The target was a peptidase inhibitor I78 family protein, or possibly one domain of it: MTNKEILLALQHLIGTRYVPTVKAYITELTGRTRVVGPLDASDRMLDPNRIRIAADDADLITAFSFA

The starting binder was an antibody Fv, numbered here sequentially along each chain: VH: QVQLVQSGAEVKKPGSSVKVSCKASGGIFSKYTISWVRQAPGQGLEWMGGIIPIIDTANYAQKFQGRVTITADESTSTAYMELSSLRSEDTAVYYCARALPRGLGNYFDYWGRGTLVTVSS VL: DIQMTQSPSTLSASVGDRVTITCRASEGISNRVAWYQQKPGKAPKLLIYKASTLQSGVPSRFSGSRSGTEFTLTISSLQPDDFATYYCQQTLTPYATFGGGTKVEIK

This is the structural model for those sequences.
Amino acid sequence: MTNKEILLALQHLIGTRYVPTVKAYITELTGRTRVVGPLDASDRMLDPNRIRIAADDADLITAFSFA
Amino acid sequence: QVQLVQSGAEVKKPGSSVKVSCKASGGIFSKYTISWVRQAPGQGLEWMGGIIPIIDTANYAQKFQGRVTITADESTSTAYMELSSLRSEDTAVYYCARALPRGLGNYFDYWGRGTLVTVSS
Amino acid sequence: DIQMTQSPSTLSASVGDRVTITCRASEGISNRVAWYQQKPGKAPKLLIYKASTLQSGVPSRFSGSRSGTEFTLTISSLQPDDFATYYCQQTLTPYATFGGGTKVEIK
């Protein structure tokens, strides 16, 4: 799956509450093993295959990115 | 064996609500998605919504947003679909269907037999 | 919003014919397509997933293929049991989008 196809596959999560099981669910859907939650520590190295989850102050998922 | 057993046929008046149940047996209920797909007489398949128990999230087709509520009770392995403000065009067979667990995509390997809901005055 | 355009809507065929049904996705969806068979009064039955993988118990005369965003279900030699309606579905997202269906009728 391309990063564009992954964004489509994850669109149903936008506006839903982040829970830690979301990372495992994303891995199941996409096959990507490196998934970083909104509160997770991560290195600053560029990784175009790593999925980053952004959430707002209410823990609602706002976006996904690749880095 | 995986089975999806749906509640029986219903006859409803316009403006009322219907709640259809779908009991799953076999497999681990929380590892798969349950969706609801309807089919009006002589028409194609129409996805209404689904529930993803592992992340406690329900998603709905825009056409049904505000009229449909999909829930699950993990202790009884039962999903429910409630459709409100019924109209005659809601007359259809309502199917529940299971998406395969783990990384296989969002295709439906098991279907219930369907529940006929008839809306007439 | 991923649309699945299925053609033809109706197809007349004889036993032994090679039958081809096509679906086109409105955008790139990888190989994430399923095909279903439905007979009157019955629930749909999964035939193919991931564009070309046969579900267990499905006869080998059924096959699926992909070219870009165009997906094809083929029945190599139609049997009496194959007169039914066929649906494609995009499986990339949980918002299941079905094609309009193809009714395969006896000629």

The site was largely helical. The light chain met target Met1, Glu5, Leu8, Ala9 and His12. The heavy chain shared His12 and reached Thr16, Thr21, Val22 and Tyr25 through CDR-H2, and Glu28 through CDR-H3. All structures and outcomes described here were computed, not measured.

## Mutant 1: heavy-chain Arg102Ile/Asn106Phe

In CDR-H3, Arg102 formed a salt bridge with target Glu28, while Asn106 only grazed target Leu29. The double mutant came out ahead in the prediction and became the best design so far. Ile102 hardly reached Glu28, but Phe106 packed against Leu29. Covering that leucine may have outweighed the lost salt bridge and several lost CDR-H2 contacts, though neither substitution was tested alone.

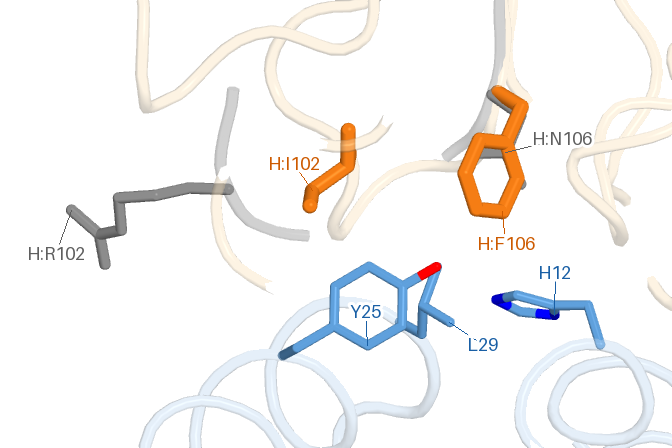
Heavy-chain Arg102Ile/Asn106Phe near target His12, Tyr25 and Leu29, with old side chains in gray (overlaid on the new pose), new ones in orange and target residues in blue. Each close-up shows one of several predicted models, with close polar atoms joined by dashes; only those that persist from model to model count as bonds in the text.

## Mutant 2: light-chain Arg32Tyr

Arg32 in CDR-L1 was hydrogen-bonded to the backbone of target Leu29. Computed binding went down, and the substitution was set aside. Tyr32 lay against target Met1 instead, which apparently did not repay the loss of that bond and of a contact between light-chain Thr93 and target Leu8.

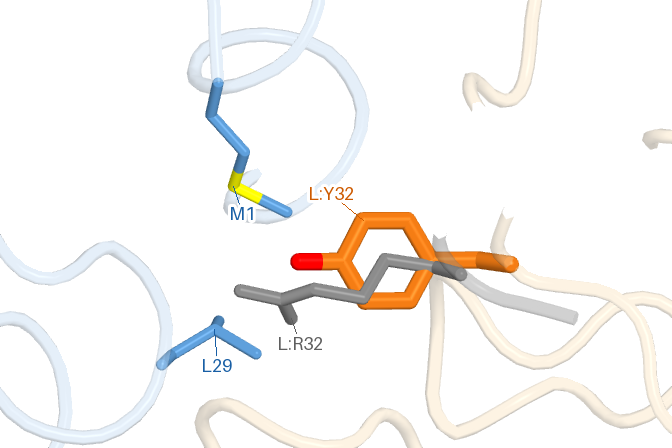
Light-chain Arg32Tyr with target Met1 and Leu29.

## Mutant 3: heavy-chain Leu104Arg

Leu104 in CDR-H3 just brushed target Glu28. Arginine was predicted to be tolerated, with no clear gain, and was not adopted. It rested on target Gly31, probably too modest a contact to matter.

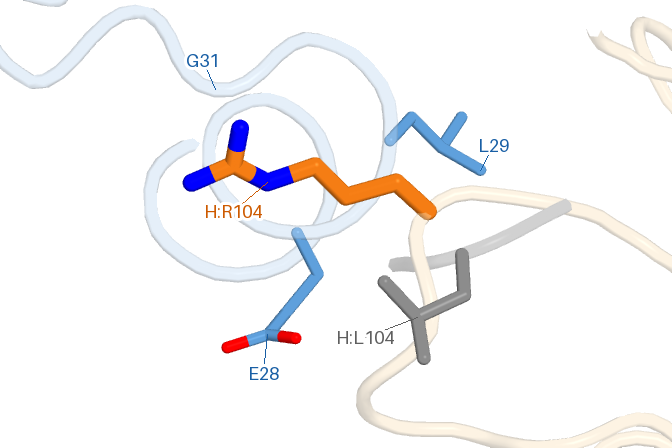
Heavy-chain Leu104Arg with target Glu28, Leu29 and Gly31.

## Mutant 4: heavy-chain Gly103Arg/light-chain Thr93Leu

Gly103 had no stable target contact, and Thr93 in CDR-L3 packed against target Leu8. The modelled interface deteriorated sharply, and the pair was dropped. The complex could not be placed reliably, so contacts could not show which larger side chain was responsible.

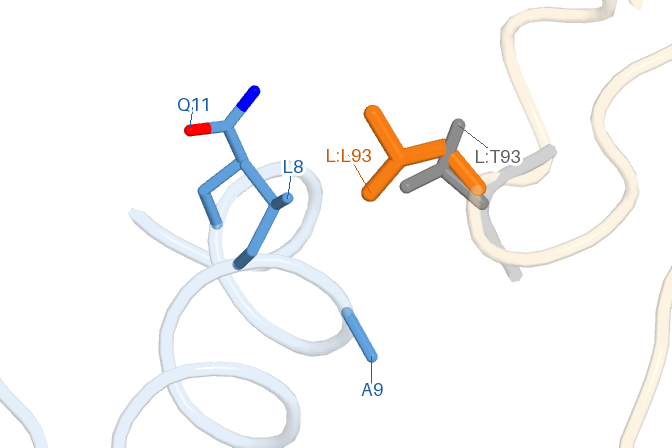
Light-chain Thr93Leu with target Leu8, Ala9 and Gln11.

## Mutant 5: heavy-chain Gly103Tyr/Leu104Arg/light-chain Pro94Ile

Gly103 lacked a lasting contact, Leu104 skimmed target Glu28, and Pro94 in CDR-L3 lay against target His12. Together the substitutions were predicted to strengthen binding, and all three were carried forward. Arg104 now hydrogen-bonded to the Glu28 backbone and lay along target Leu29, Thr30 and Gly31. Ile94 kept the His12 contact, while Tyr103 found no regular partner. Since Leu104Arg alone had been neutral, its companions may have helped position it, or contributed in their own right.

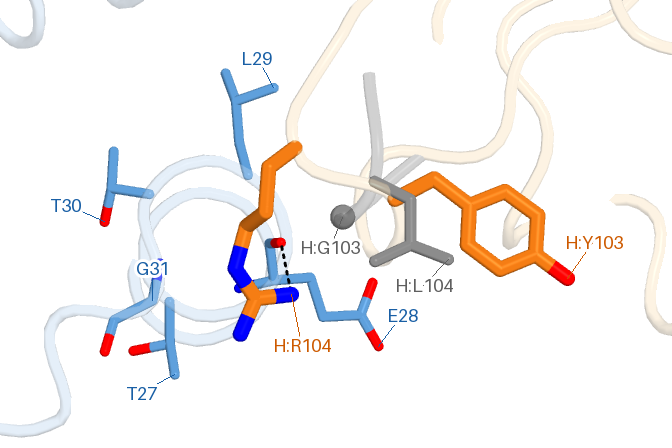
Heavy-chain Gly103Tyr/Leu104Arg with target Thr27 through Gly31.

## Mutant 6: heavy-chain Ile54Ala

Ile54 in CDR-H2 held target Thr21 through both a backbone hydrogen bond and packing. The mutant fell behind in the prediction and was discarded. Alanine preserved the bond but lost the packing, and some CDR-H3 contacts with target Leu29 and Thr30 also disappeared. Side-chain bulk seemed to count here.

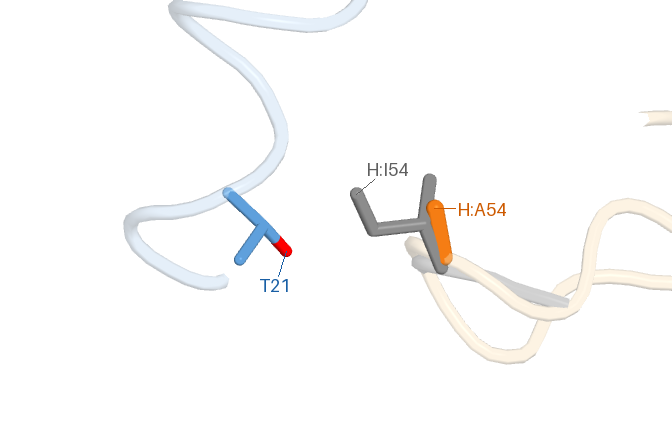
Heavy-chain Ile54Ala with target Thr21.

## Mutant 7: heavy-chain Ile52Tyr/light-chain Ser30Arg

Ile52 in CDR-H2 sat against target Tyr25, and Ser30 in CDR-L1 made a backbone hydrogen bond to target Glu5. This pair was predicted to be severely damaging and was not kept. No dependable pose emerged. Crowding at either position was plausible but could not be confirmed.

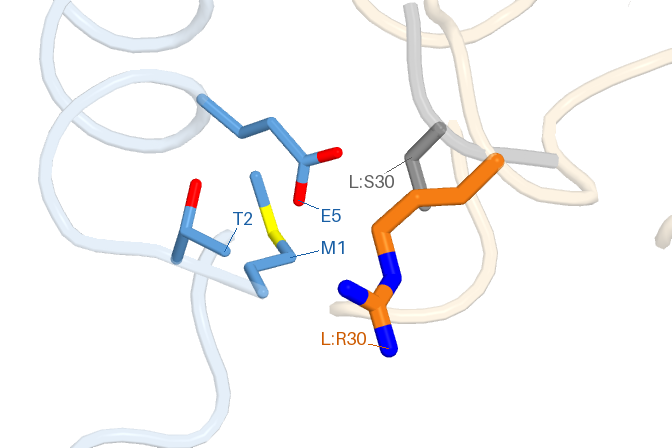
Light-chain Ser30Arg with target Met1, Thr2 and Glu5.

## Mutant 8: light-chain Arg32Tyr

In the best design so far, Arg32 packed against target Met1. This time tyrosine sent computed binding up substantially, and it was retained. Tyr32 also packed against Met1, and neighbouring Ser30 switched from a backbone to a side-chain hydrogen bond with target Glu5. An aromatic ring suits methionine's flexible, nonpolar side chain. Unlike in mutant 2, the arginine had no bond to target Leu29 to give up, which may explain the reversal.

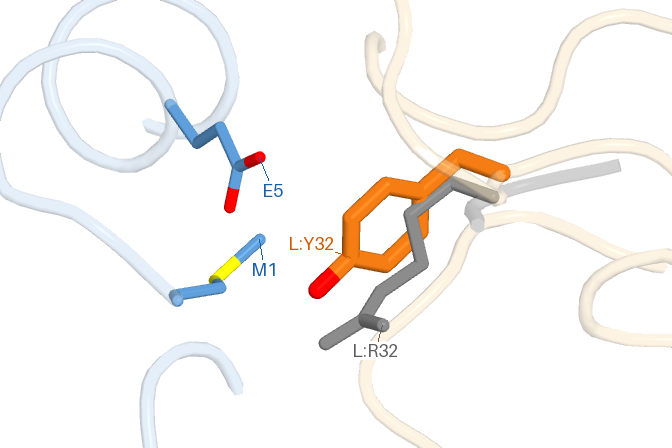
Light-chain Arg32Tyr with target Met1 and Glu5.

## Mutant 9: light-chain Leu92Val

Leu92 in CDR-L3 touched target Glu5 and Leu8. Shortening it was predicted to weaken binding, so leucine stayed. Val92 reached only Leu8, and although light-chain Ser30 and Tyr32 closed in on Glu5, the longer side chain probably fitted this helix face better.

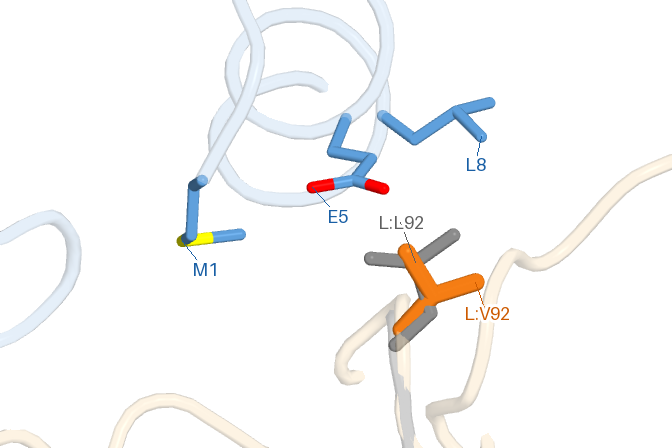
Light-chain Leu92Val with target Met1, Glu5 and Leu8.

## Mutant 10: heavy-chain Pro53Ile/Asn59Val

In CDR-H2, Pro53 made no consistent target contact, whereas Asn59 packed against target His12 and hydrogen-bonded to its backbone. The modelled interface improved, making this the best design so far. Val59 kept the packing without the bond, Ile53 stayed off the target, and heavy-chain Ile102 settled against target Glu28. Compact nonpolar packing at His12 or a change in loop shape could have been responsible.

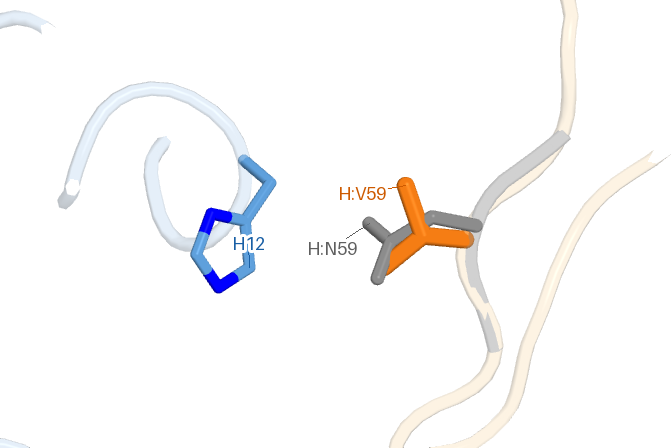
Heavy-chain Asn59Val with target His12.

## Mutant 11: heavy-chain Val59Met/light-chain Leu92Pro

Val59 rested against target His12, and Leu92 against target Leu8. Computed binding dropped steeply, and neither substitution was kept. Met59 still met His12, but Pro92 left Leu8 and only grazed target Ala9. Hydrogen bonds from heavy-chain Arg104 and light-chain Ser30 were also lost. Proline's short, constrained ring was a plausible cause, consistent with the valine result there, though methionine may have contributed.

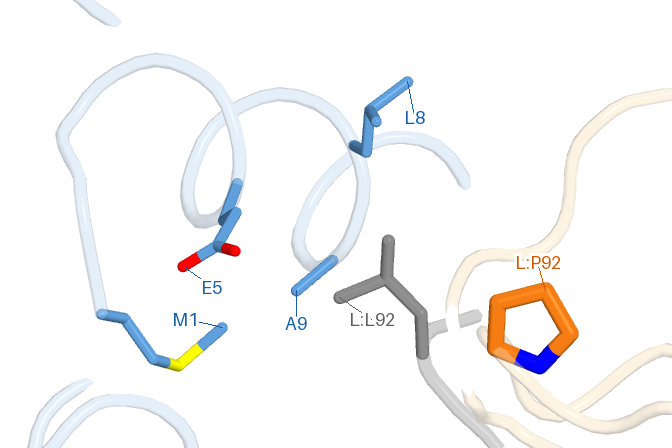
Light-chain Leu92Pro with target Met1, Glu5, Leu8 and Ala9.

## Mutant 12: heavy-chain Lys31Val/Arg104Tyr

Lys31 in CDR-H1 formed a salt bridge with target Glu28, while Arg104 bonded to that residue's backbone and packed against target Leu29. The mutant came out far behind in the prediction and was abandoned. Neither new side chain held on to the target, although heavy-chain Tyr103 picked up the Glu28 backbone, Thr30 and Gly31. Removing two positive charges beside a glutamate probably cost more than this recovered.

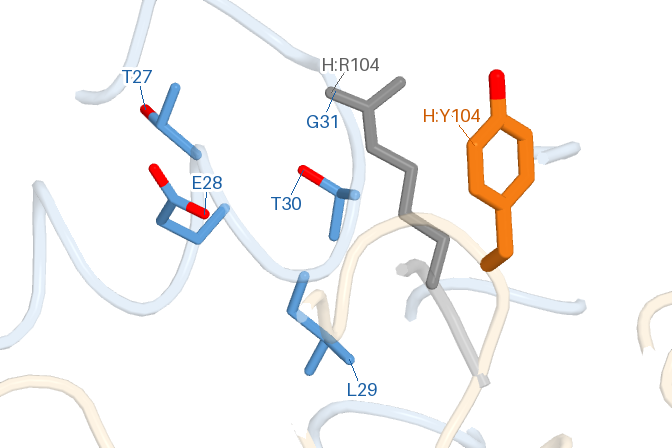
Heavy-chain Arg104Tyr with target Thr27 through Gly31.

## Mutant 13: heavy-chain Phe106Gln

Phe106 spanned target His12 and Leu29. Glutamine was predicted to be damaging, and phenylalanine remained. Gln106 made only glancing contact with target Tyr25 and Leu29, and heavy-chain Lys31 and Arg104 lost their bonds to target Glu28. The nonpolar ring seemed both to fill the space between the helices and to steady nearby contacts.

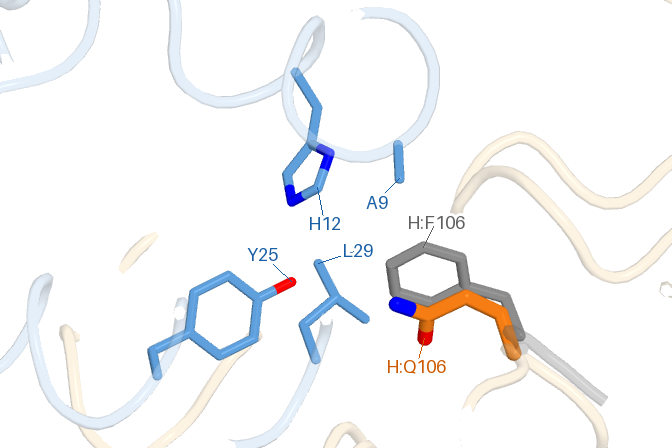
Heavy-chain Phe106Gln with target Ala9, His12, Tyr25 and Leu29.

## Mutant 14: heavy-chain Ile102Leu

Ile102 packed against target Glu28. Computed binding was essentially unchanged, so isoleucine stayed. Leu102 touched Glu28 only lightly, suggesting that close packing here mattered little.

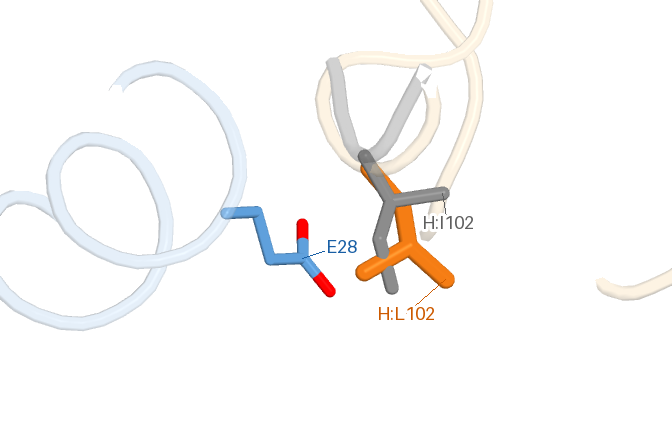
Heavy-chain Ile102Leu with target Glu28.

## Mutant 15: heavy-chain Ile52Pro/Ile102Val

Ile52 lay against target Tyr25, and Ile102 against target Glu28. The pair was predicted to weaken binding greatly and was rejected. Pro52 still met Tyr25, and Val102 brushed Glu28 and Leu29, but heavy-chain Lys31 and Arg104 lost their bonds to Glu28, and Ile55 left target Val19. Proline may have distorted CDR-H2, though its effect was not separated from valine's.

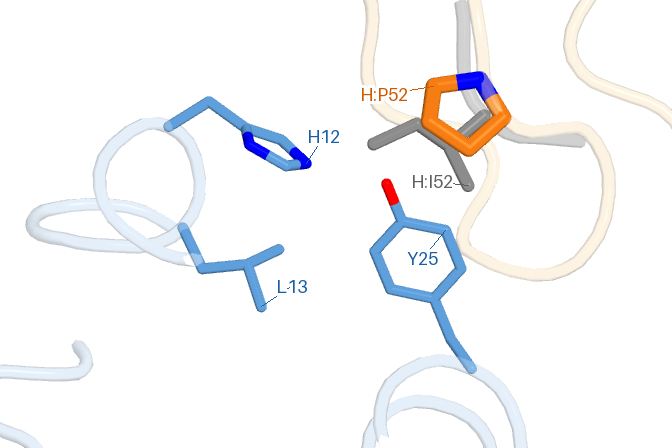
Heavy-chain Ile52Pro with target His12, Leu13 and Tyr25.

## Mutant 16: heavy-chain Phe106Tyr/light-chain Thr93Ser

Phe106 contacted target His12 and Leu29, and Thr93 contacted target Leu8. The modelled interface deteriorated markedly, and both substitutions were dropped. Tyr106 kept Leu29 and hydrogen-bonded to target Tyr25 but left His12, while Ser93 lost Leu8. Either the added hydroxyl or the missing methyl could have spoiled the packing.

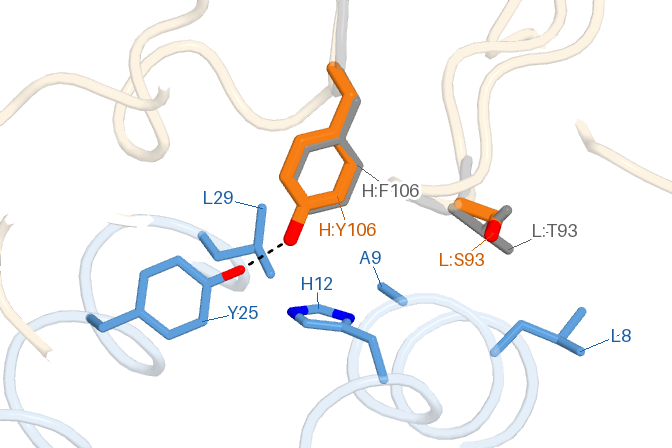
Heavy-chain Phe106Tyr/light-chain Thr93Ser with target Leu8, Ala9, His12, Tyr25 and Leu29.

## The best design and what the target favored

Mutant 10 was the best design overall, with a confidently modelled interface and predicted binding far above the start. It carried heavy-chain Pro53Ile/Asn59Val/Arg102Ile/Gly103Tyr/Leu104Arg/Asn106Phe and light-chain Arg32Tyr/Pro94Ile.

Its sequence was: VH: QVQLVQSGAEVKKPGSSVKVSCKASGGIFSKYTISWVRQAPGQGLEWMGGIIIIIDTAVYAQKFQGRVTITADESTSTAYMELSSLRSEDTAVYYCARALPIYRGFYFDYWGRGTLVTVSS VL: DIQMTQSPSTLSASVGDRVTITCRASEGISNYVAWYQQKPGKAPKLLIYKASTLQSGVPSRFSGSRSGTEFTLTISSLQPDDFATYYCQQTLTIYATFGGGTKVEIK

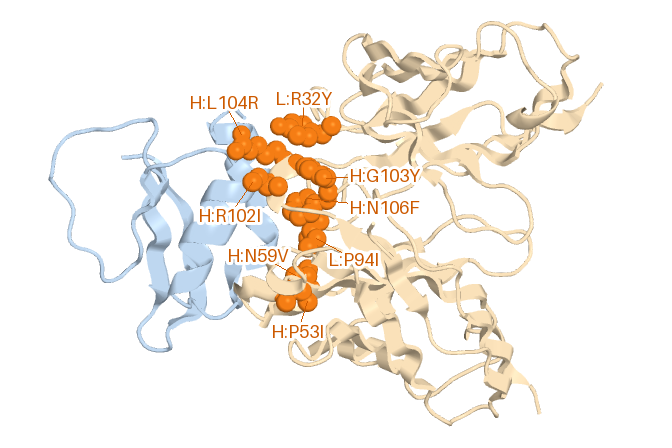
The whole final complex, with the target in pale blue, the binder in pale orange and side chains that differ from the start as orange spheres.

The predictions favored a mostly nonpolar surface across both helices. Heavy-chain Phe106 bridged target His12 and Leu29, with heavy-chain Val59 and light-chain Ile94 and Tyr95 also surrounding His12. Heavy-chain isoleucines 52, 54 and 55 covered target Val19, Thr21, Val22 and Tyr25, and light-chain Leu92 and Thr93 covered target Leu8.

At the edges, the favored design placed positive side chains, heavy-chain Lys31 and Arg104, around target Glu28, while heavy-chain 102 accepted isoleucine or leucine. Light-chain Ser30 supplied a hydrogen bond to target Glu5, and an aromatic at light-chain 32 suited target Met1, though only in the later background.

The predictions argued against shortening heavy-chain Ile54 or light-chain Leu92, or replacing heavy-chain Phe106 with a polar side chain like glutamine. Less certainly, because these came in pairs, they disfavored proline at heavy-chain 52 or light-chain 92, tyrosine at heavy-chain 52 or 106, replacing light-chain Thr93, and removing both positive charges beside target Glu28.